User: How can a small helical binder cover a surface where oily side chains lie among polar and charged ones? The target is a phage portal protein from Bacillota, possibly just one domain of it.

Target sequence: MSLQAFLNKDKRDRKNQIVEFVVSEDFKNSDGDIEPFKIKPIGFGQFSAIREQNSMTEIKNKQMIKKTNEGATTLALCAKCVVYPDLKNAELQDFYEVMSETELLDAMLTIEEITNLSNKIMEISGLNQDMNELKEEAKN

Starting binder, 65 residues: SESDEELEIGKKQYDKLEKLLEKKKEEIIKNNPGDKEKIADFEALMSFVLSQFFLEMIIKKIKKR

Folding the sequences together gives this model.
């Protein structure tokens, strides 16, 4: 039995493609043109791990209840997937007076811009394809 | 007001989305009996999608005021 059918280069390359996305019109280069972010897709296993890292388990009435901080998950997801600007850059973090990638995003972007960025990441990652169809159906 | 109408529309859309997602979850459970990890993974995605949809609804209301 051969695994050759699963050696699909085109699918692999699509899942690793860096995408430009205009998160905010407020960031302009020296020519006055809008400077887009560059983002990469994320796998479901990585998304699940980030979500788990932002969850806590409580014991209430002798039951284990998991609570997830969706805001922290959103910021961590975005920080994982943004490849440009470099969110670890010390000069950038110093300018916004923060000390972490997620704090930097929170300082740079409005809640609407963060929401749009996370939705774009989910879209390019293929994590939202069925969900986007359901979201559109709910609007009809 | 136009802002109040937008919120009411958003609430109906949110409720419909939640029902559609619950239906999809039932399909996943039926097709993957006993696969607790796959069911939990879908519940995580469902919860995240609903929270993002709620934020989109709030943002839309703010813009309409």
């Amino acid at each position: 039995m051969s695994l050759q059918a699963f050696l699909n280069k085109d699918k692999r390359d699509r899942k690793n493609q860096i995408v430009e996305f205009v998160v905010s019109e407020d960031f302009k280069n020296s020519d006055g043109d809008i400077e887009p972010f560059k983002i990469k897709p994320i796998g479901f296993g990585q998304f699940s791990a980030i979500r788990e890292q932002n969850s806590m388990t409580e014991i209430k009435n002798k039951q284990m209840i998991k609570k997830t901080n969706e805001g922290a998950t959103t910021l961590a997801l975005c920080a994982k997937c943004v490849v440009y600007p470099d969110l670890k850059n010390a000069e950038l973090q110093d300018f916004y007076e923060v000390m972490s990638e997620t704090e930097l995003l929170d300082a740079m972007l409005t809640i609407e811009e963060i929401t749009n960025l996370s939705n774009k990441i989910m879209e390019i990652s293929g994590l939202n394809q069925d969900m986007n169809e359901l979201k559109e159906e709910a609007k009809n | 007001s136009e802002s109040d109408e937008e919120l009411e529309i958003g609430k109906k859309q949110y409720d419909k989305l939640e029902k559609l997602l619950e239906k999809k979850k039932e399909e996943i459970i039926k097709n993957n009996p006993g696969d607790k990890e796959k069911i939990a993974d879908f519940e995580a995605l469902m919860s995240f999608v609903l929270s993002q949809f709620f934020l989109e609804m709030i943002i839309k209301k703010i813009k309409k005021r």

Expert: It has to bury the oily groups while leaving the polar ones with partners or access to water. All structures and binding outcomes here are computed predictions, with no experimental measurement behind them.

User: The first step is L45F, in the binder's second helix, where Leu45 rests on target Met131. What happens?

Expert: Predicted affinity falls sharply. The phenylalanine keeps Met131 and also reaches target Phe44, Phe47, Met122 and Leu127, so the contacts alone don't explain the loss. A rigid ring may fit this hydrophobic patch poorly. The starting design remains the parent, the best so far, on which each swap is made.

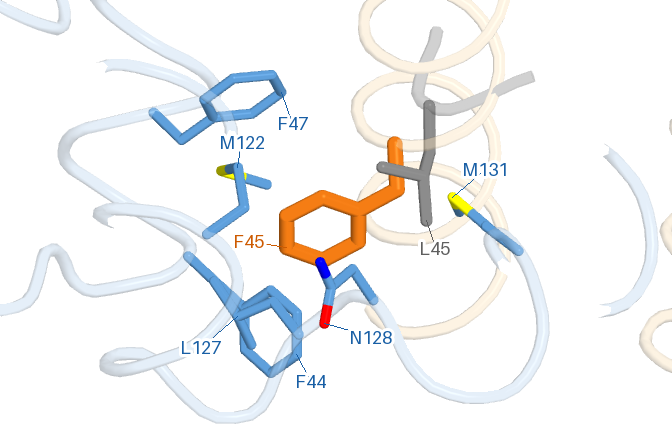
L45F near target Phe44, Phe47 and Met131, with the old side chain gray, the new one orange and target residues blue. In every panel, a dashed line is a polar contact in that particular model; the description keeps to bonds found in a majority of the models.

User: Binder Ser51, on the same helix, lies against target Glu70. What about S51K?

Expert: Predicted affinity is essentially unchanged, so the parent stays. The lysine hydrogen-bonds to target Thr74 and the Glu70 backbone, but binder Ser47 and Gln52 lose their bonds to those residues, with Gln52 finding other partners. The changes may cancel.

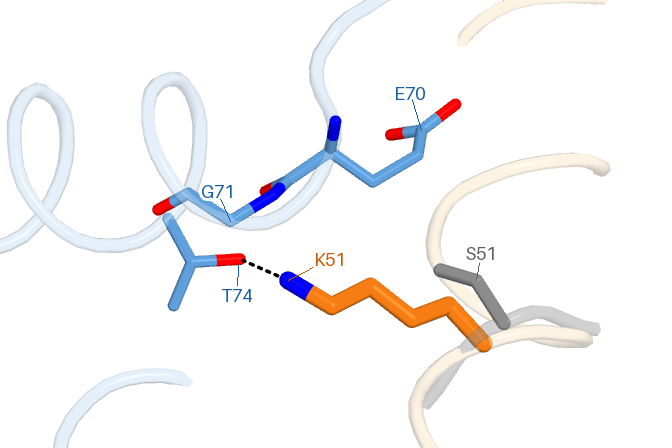
S51K beside target Glu70, Gly71 and Thr74.

User: And S51Y, replacing that same serine against Glu70?

Expert: It outperforms the parent in silico and takes its place. The tyrosine covers target Glu70 and Gly71, while binder Ile59 gains contact with target Thr115. Glycine has no side chain, which plausibly leaves room for a ring to lie against the helix.

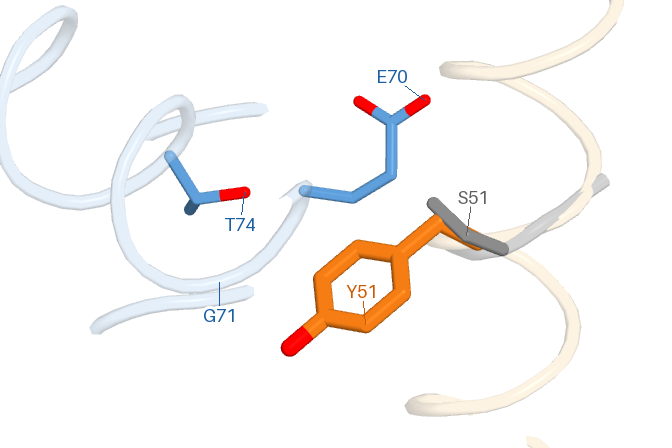
S51Y with target Glu70, Gly71 and Thr74.

User: Binder Tyr51 now touches target Glu70 and Gly71. What does Y51H do?

Expert: The two are about level in silico, and tyrosine stays. Histidine keeps only the Glu70 contact, suggesting that a smaller ring suffices and that touching Gly71 is dispensable.

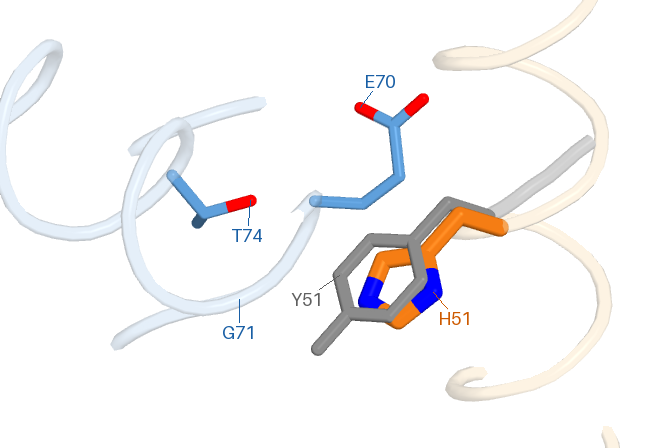
Y51H near target Glu70, Gly71 and Thr74.

User: Next is F48W. Binder Phe48, in the second helix, nestles among target Phe47, Thr73, Thr74, Leu77 and Met122.

Expert: Predicted affinity holds steady, and the swap is not kept. Tryptophan retains Phe47 and Met122, reaches target Ser118 and Asn119, and hydrogen-bonds to Thr74, but gives up Thr73 and Leu77. It looks like an even trade.

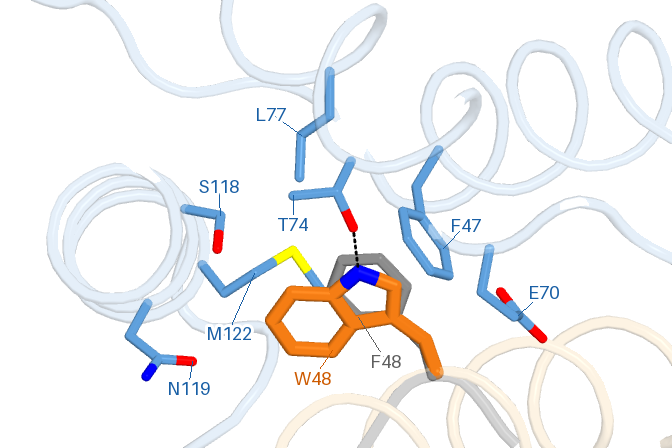
F48W among target Phe47, Thr74, Leu77 and Met122.

User: What about L17G/L55F? Binder Leu17, in the first helix, sits on target Leu134, Lys135 and Ala138, while binder Leu55 only grazes target Ile111 and Thr115.

Expert: The pair underperforms badly in silico, and no reliable binding arrangement emerges. Glycine removes a hydrophobic side chain and tends to destabilize helices, while phenylalanine could crowd its neighbors. Either might be responsible.

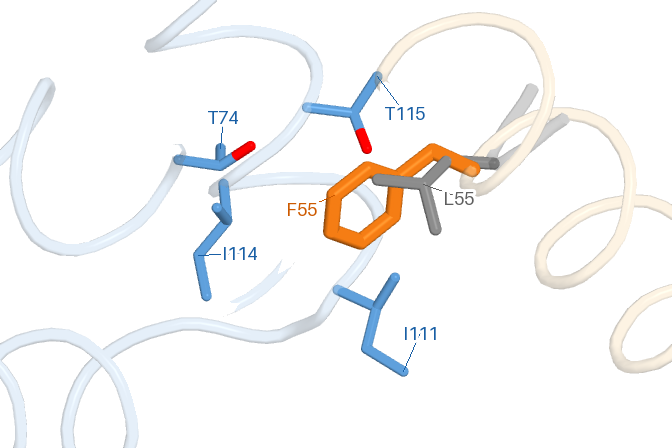
L55F with target Ile111, Ile114 and Thr115.

User: How does V49N/Y51H fare? In the second helix, binder Val49 contacts target Met131 and Lys135, and Tyr51 still covers target Glu70 and Gly71.

Expert: Predicted affinity rises, making this the new parent. Asparagine keeps valine's contacts and adds hydrogen bonds to target Asn128 and Lys135, while histidine rests on Glu70. Since Y51H alone was neutral on the same parent, V49N probably supplies the gain: its amide can pair with polar groups that valine could only lie beside.

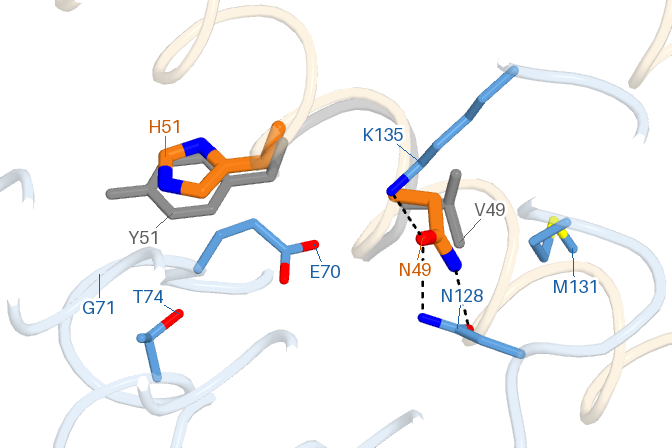
V49N/Y51H with target Glu70, Asn128, Met131 and Lys135.

User: In this parent, binder Leu45 touches target Phe44, Phe47 and Leu127. What does L45F do here?

Expert: Again predicted affinity drops steeply. The ring leaves both target phenylalanines and lies against Leu127, Asn128 and Met131, while binder Phe42 loses target Met131. It may be unable to settle where leucine does.

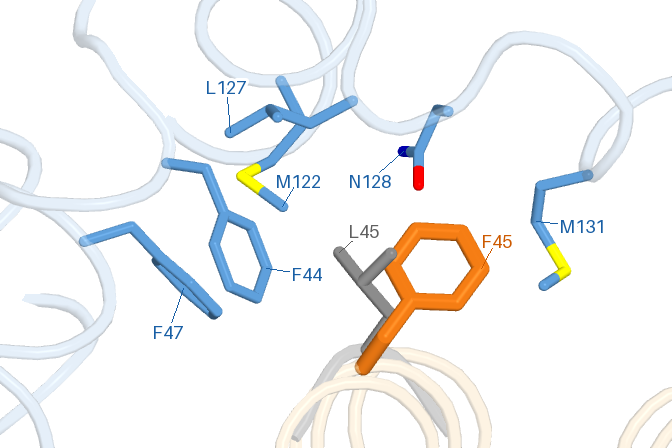
L45F near target Phe47, Leu127, Asn128 and Met131.

User: Now L20N/Q52F. Binder Leu20, in the first helix, contacts target Glu137 and Ala138. Binder Gln52 hydrogen-bonds to target Ser118, Asn119 and the Thr115 backbone.

Expert: This falls far behind the parent in silico. Asn20 makes only glancing contact, and Phe52 lies against target Thr74, Thr115 and Ser118 without glutamine's hydrogen bonds. Lost hydrophobic cover and unsatisfied polar groups are both plausible costs, and they can't be separated here.

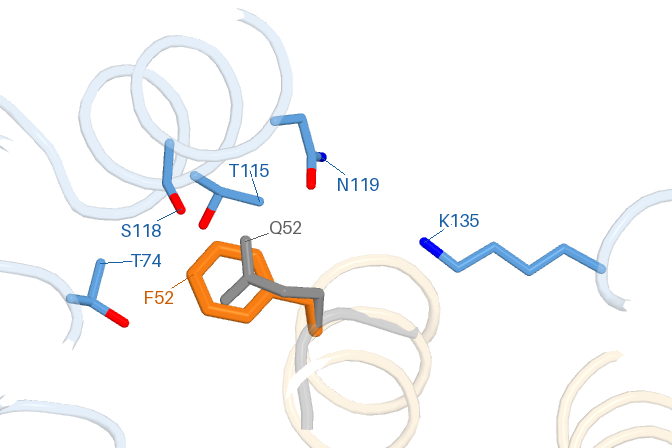
Q52F facing target Thr74, Thr115, Ser118 and Asn119.

User: And L45Y/F48E? Binder Leu45 lies on target Phe44, Phe47 and Leu127, and binder Phe48 on target Phe47, Leu77 and Met122.

Expert: Predicted affinity plunges, and the binder can't be placed with confidence. Glutamate would bring a charge into an oily pocket, and tyrosine puts a ring where phenylalanine has already fared poorly. Both may contribute.

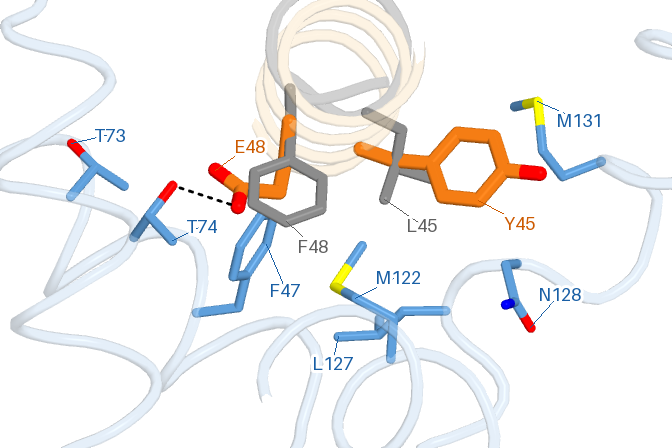
L45Y/F48E with target Phe47, Met122, Leu127 and Met131.

User: L17F/K24Q changes the binder's first helix. Leu17 contacts target Leu134, Lys135 and Ala138, and Lys24 just brushes target Asp130 and Leu134. The result?

Expert: There is no clear change in predicted affinity, and the parent stands. Phe17 keeps leucine's partners and Gln24 settles on Leu134. Binder Glu56 gains a salt bridge to target Lys135 as binder Asn49 loses hold of it. Position 17 seems to have room for a larger hydrophobe, at least in this pairing.

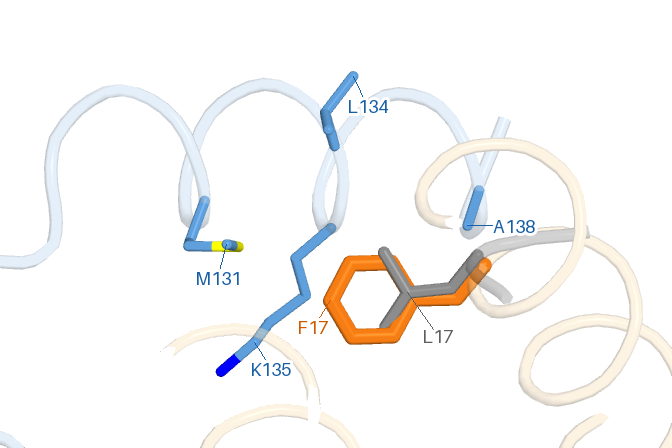
L17F against target Leu134, Lys135 and Ala138.

User: What about F48M, where the binder's ring touches target Phe47, Leu77 and Met122?

Expert: It underperforms by a wide margin in silico. Methionine keeps only Phe47. Given that tryptophan was tolerated, the pocket appears to need a broad aromatic face, which a slender, flexible chain can't supply.

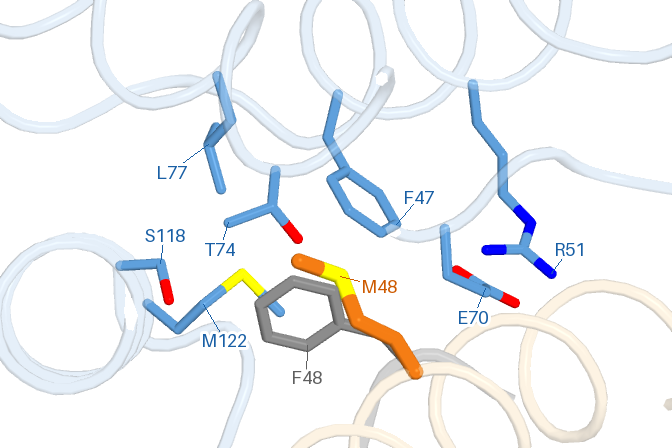
F48M with target Phe47, Leu77 and Met122.

User: Consider K16F/Q52Y. Binder Lys16, in the first helix, touches target Ala138 and hydrogen-bonds to the Glu137 backbone. Binder Gln52 bonds to target Thr115, Ser118 and Asn119.

Expert: Predicted affinity falls a long way, with no dependable model of the complex. Phenylalanine can't make lysine's bond, and tyrosine is probably a poor substitute for glutamine's amide. Both designs with a ring at 52 fare badly, though each carries another swap.

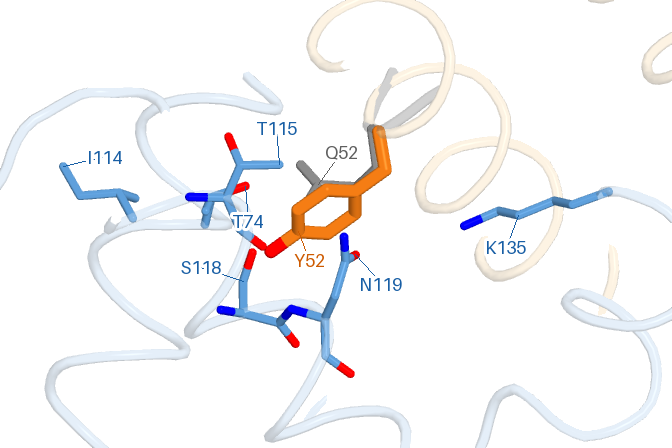
Q52Y laid onto the earlier design's pose, near target Thr115, Ser118 and Asn119.

User: What does D41Q/F48W do? Binder Asp41, in the second helix, rests on target Phe44, and binder Phe48 on target Phe47, Leu77 and Met122.

Expert: The pair outperforms the parent in silico, and both swaps carry forward. Gln41 stays on Phe44, now without a charge beside that ring. Trp48 contacts target Phe47, Glu70, Ser118 and Met122 and hydrogen-bonds to Thr74, as its indole NH allows. F48W was neutral on an earlier parent and D41Q is untested alone, so the gain could come from either or both.

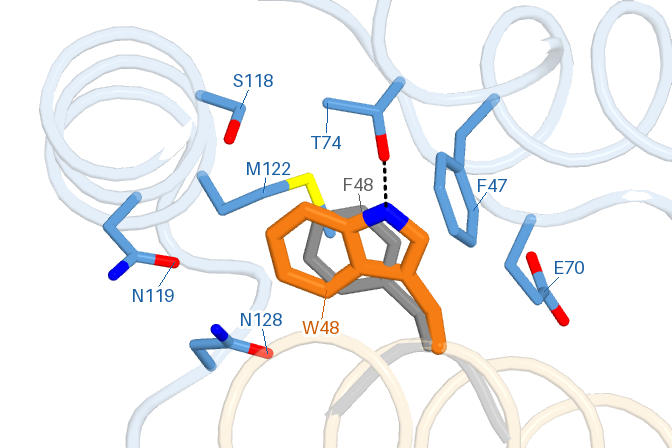
F48W among target Phe47, Glu70, Thr74, Ser118 and Met122.

User: Next, K25R/A44I. Binder Lys25, in the first helix, has no lasting target contact, and binder Ala44, in the second, touches target Arg51.

Expert: Predicted affinity barely moves, so neither is kept. Arg25 finds no steady partner either, while Ile44 adds target Phe44 and Phe47. Binder Lys60 also comes near target Lys139, and those like charges might offset the extra packing.

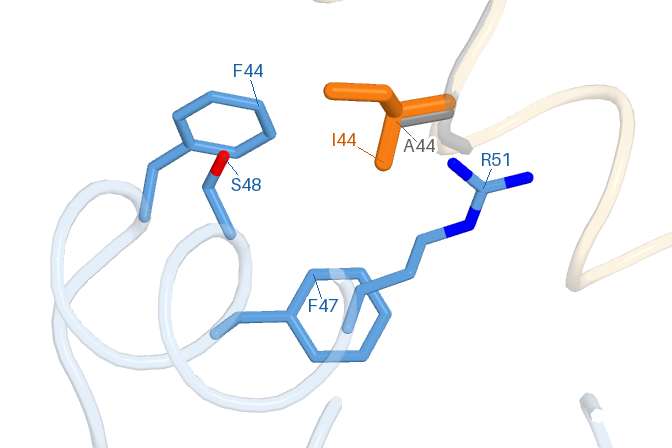
A44I beside target Phe44, Phe47 and Arg51.

User: And L45F/H51S? Binder Leu45 now contacts target Phe44, Phe47 and Met131, and binder His51 lies on target Glu70.

Expert: It heavily underperforms in silico. Phe45 leaves the hydrophobic patch for target Gln129, and Ser51 hydrogen-bonds to Glu70. Binder Tyr14 now reaches Glu70 too, suggesting the whole binder has shifted. L45F is the likelier cause given its earlier results, but losing the ring at 51 may add to it.

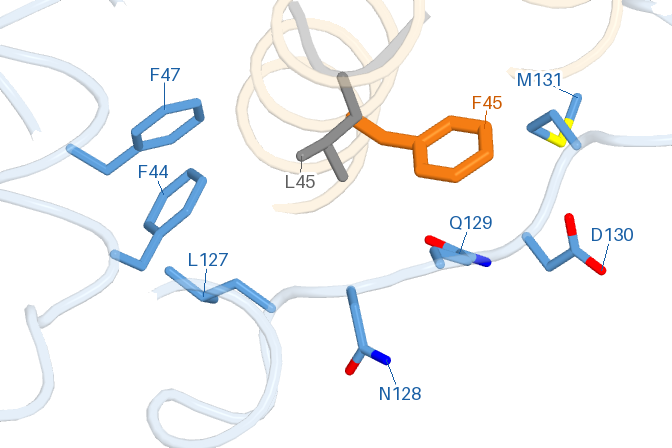
L45F with target Phe44, Phe47, Gln129 and Met131.

User: Which design comes out best overall?

Expert: The one carrying D41Q/F48W/V49N/S51H relative to the start. It far outperforms the starting binder in silico, and its interface is predicted with confidence.

Final sequence: SESDEELEIGKKQYDKLEKLLEKKKEEIIKNNPGDKEKIAQFEALMSWNLHQFFLEMIIKKIKKR

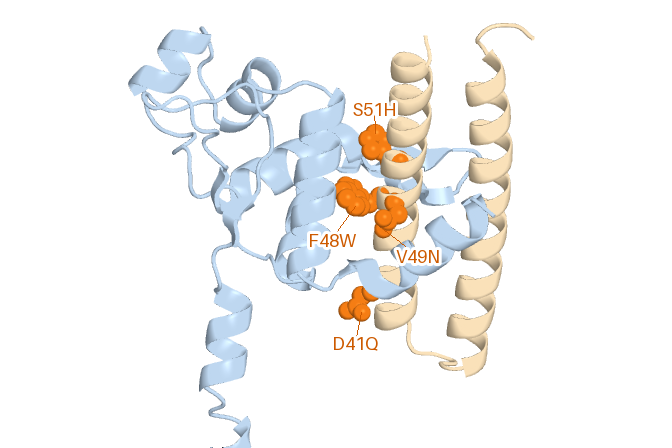
The final complex, with the target pale blue, the binder pale orange and side chains that differ from the start as orange spheres.

User: So what does this target want from a binder?

Expert: The predictions favor a closely fitted hydrophobic center with polar partners around it, mostly on the binder's second helix. Binder position 45 suits leucine, against target Phe44, Phe47 and Met131. Position 48 suits phenylalanine or tryptophan, against target Phe47 and Met122. Gln41 accompanies tryptophan in the best design, though its own contribution is unknown.

Nearby, the predictions favor binder Asn49, bonding to target Asn128 and Lys135, and tyrosine or histidine at 51, over target Glu70. With less certainty, they support keeping binder Gln52 for target Ser118 and Asn119 and, on the first helix, Lys16 and hydrophobes at 17 and 20 around target Ala138.

They argue most clearly against phenylalanine at 45 and methionine at 48. Tyrosine at 45, glutamate at 48, rings at 52 and glycine at 17 are also suspect, though seen only in paired swaps. Extra contacts alone don't ensure higher predicted affinity: the side chain's shape and polarity have to match the patch it covers.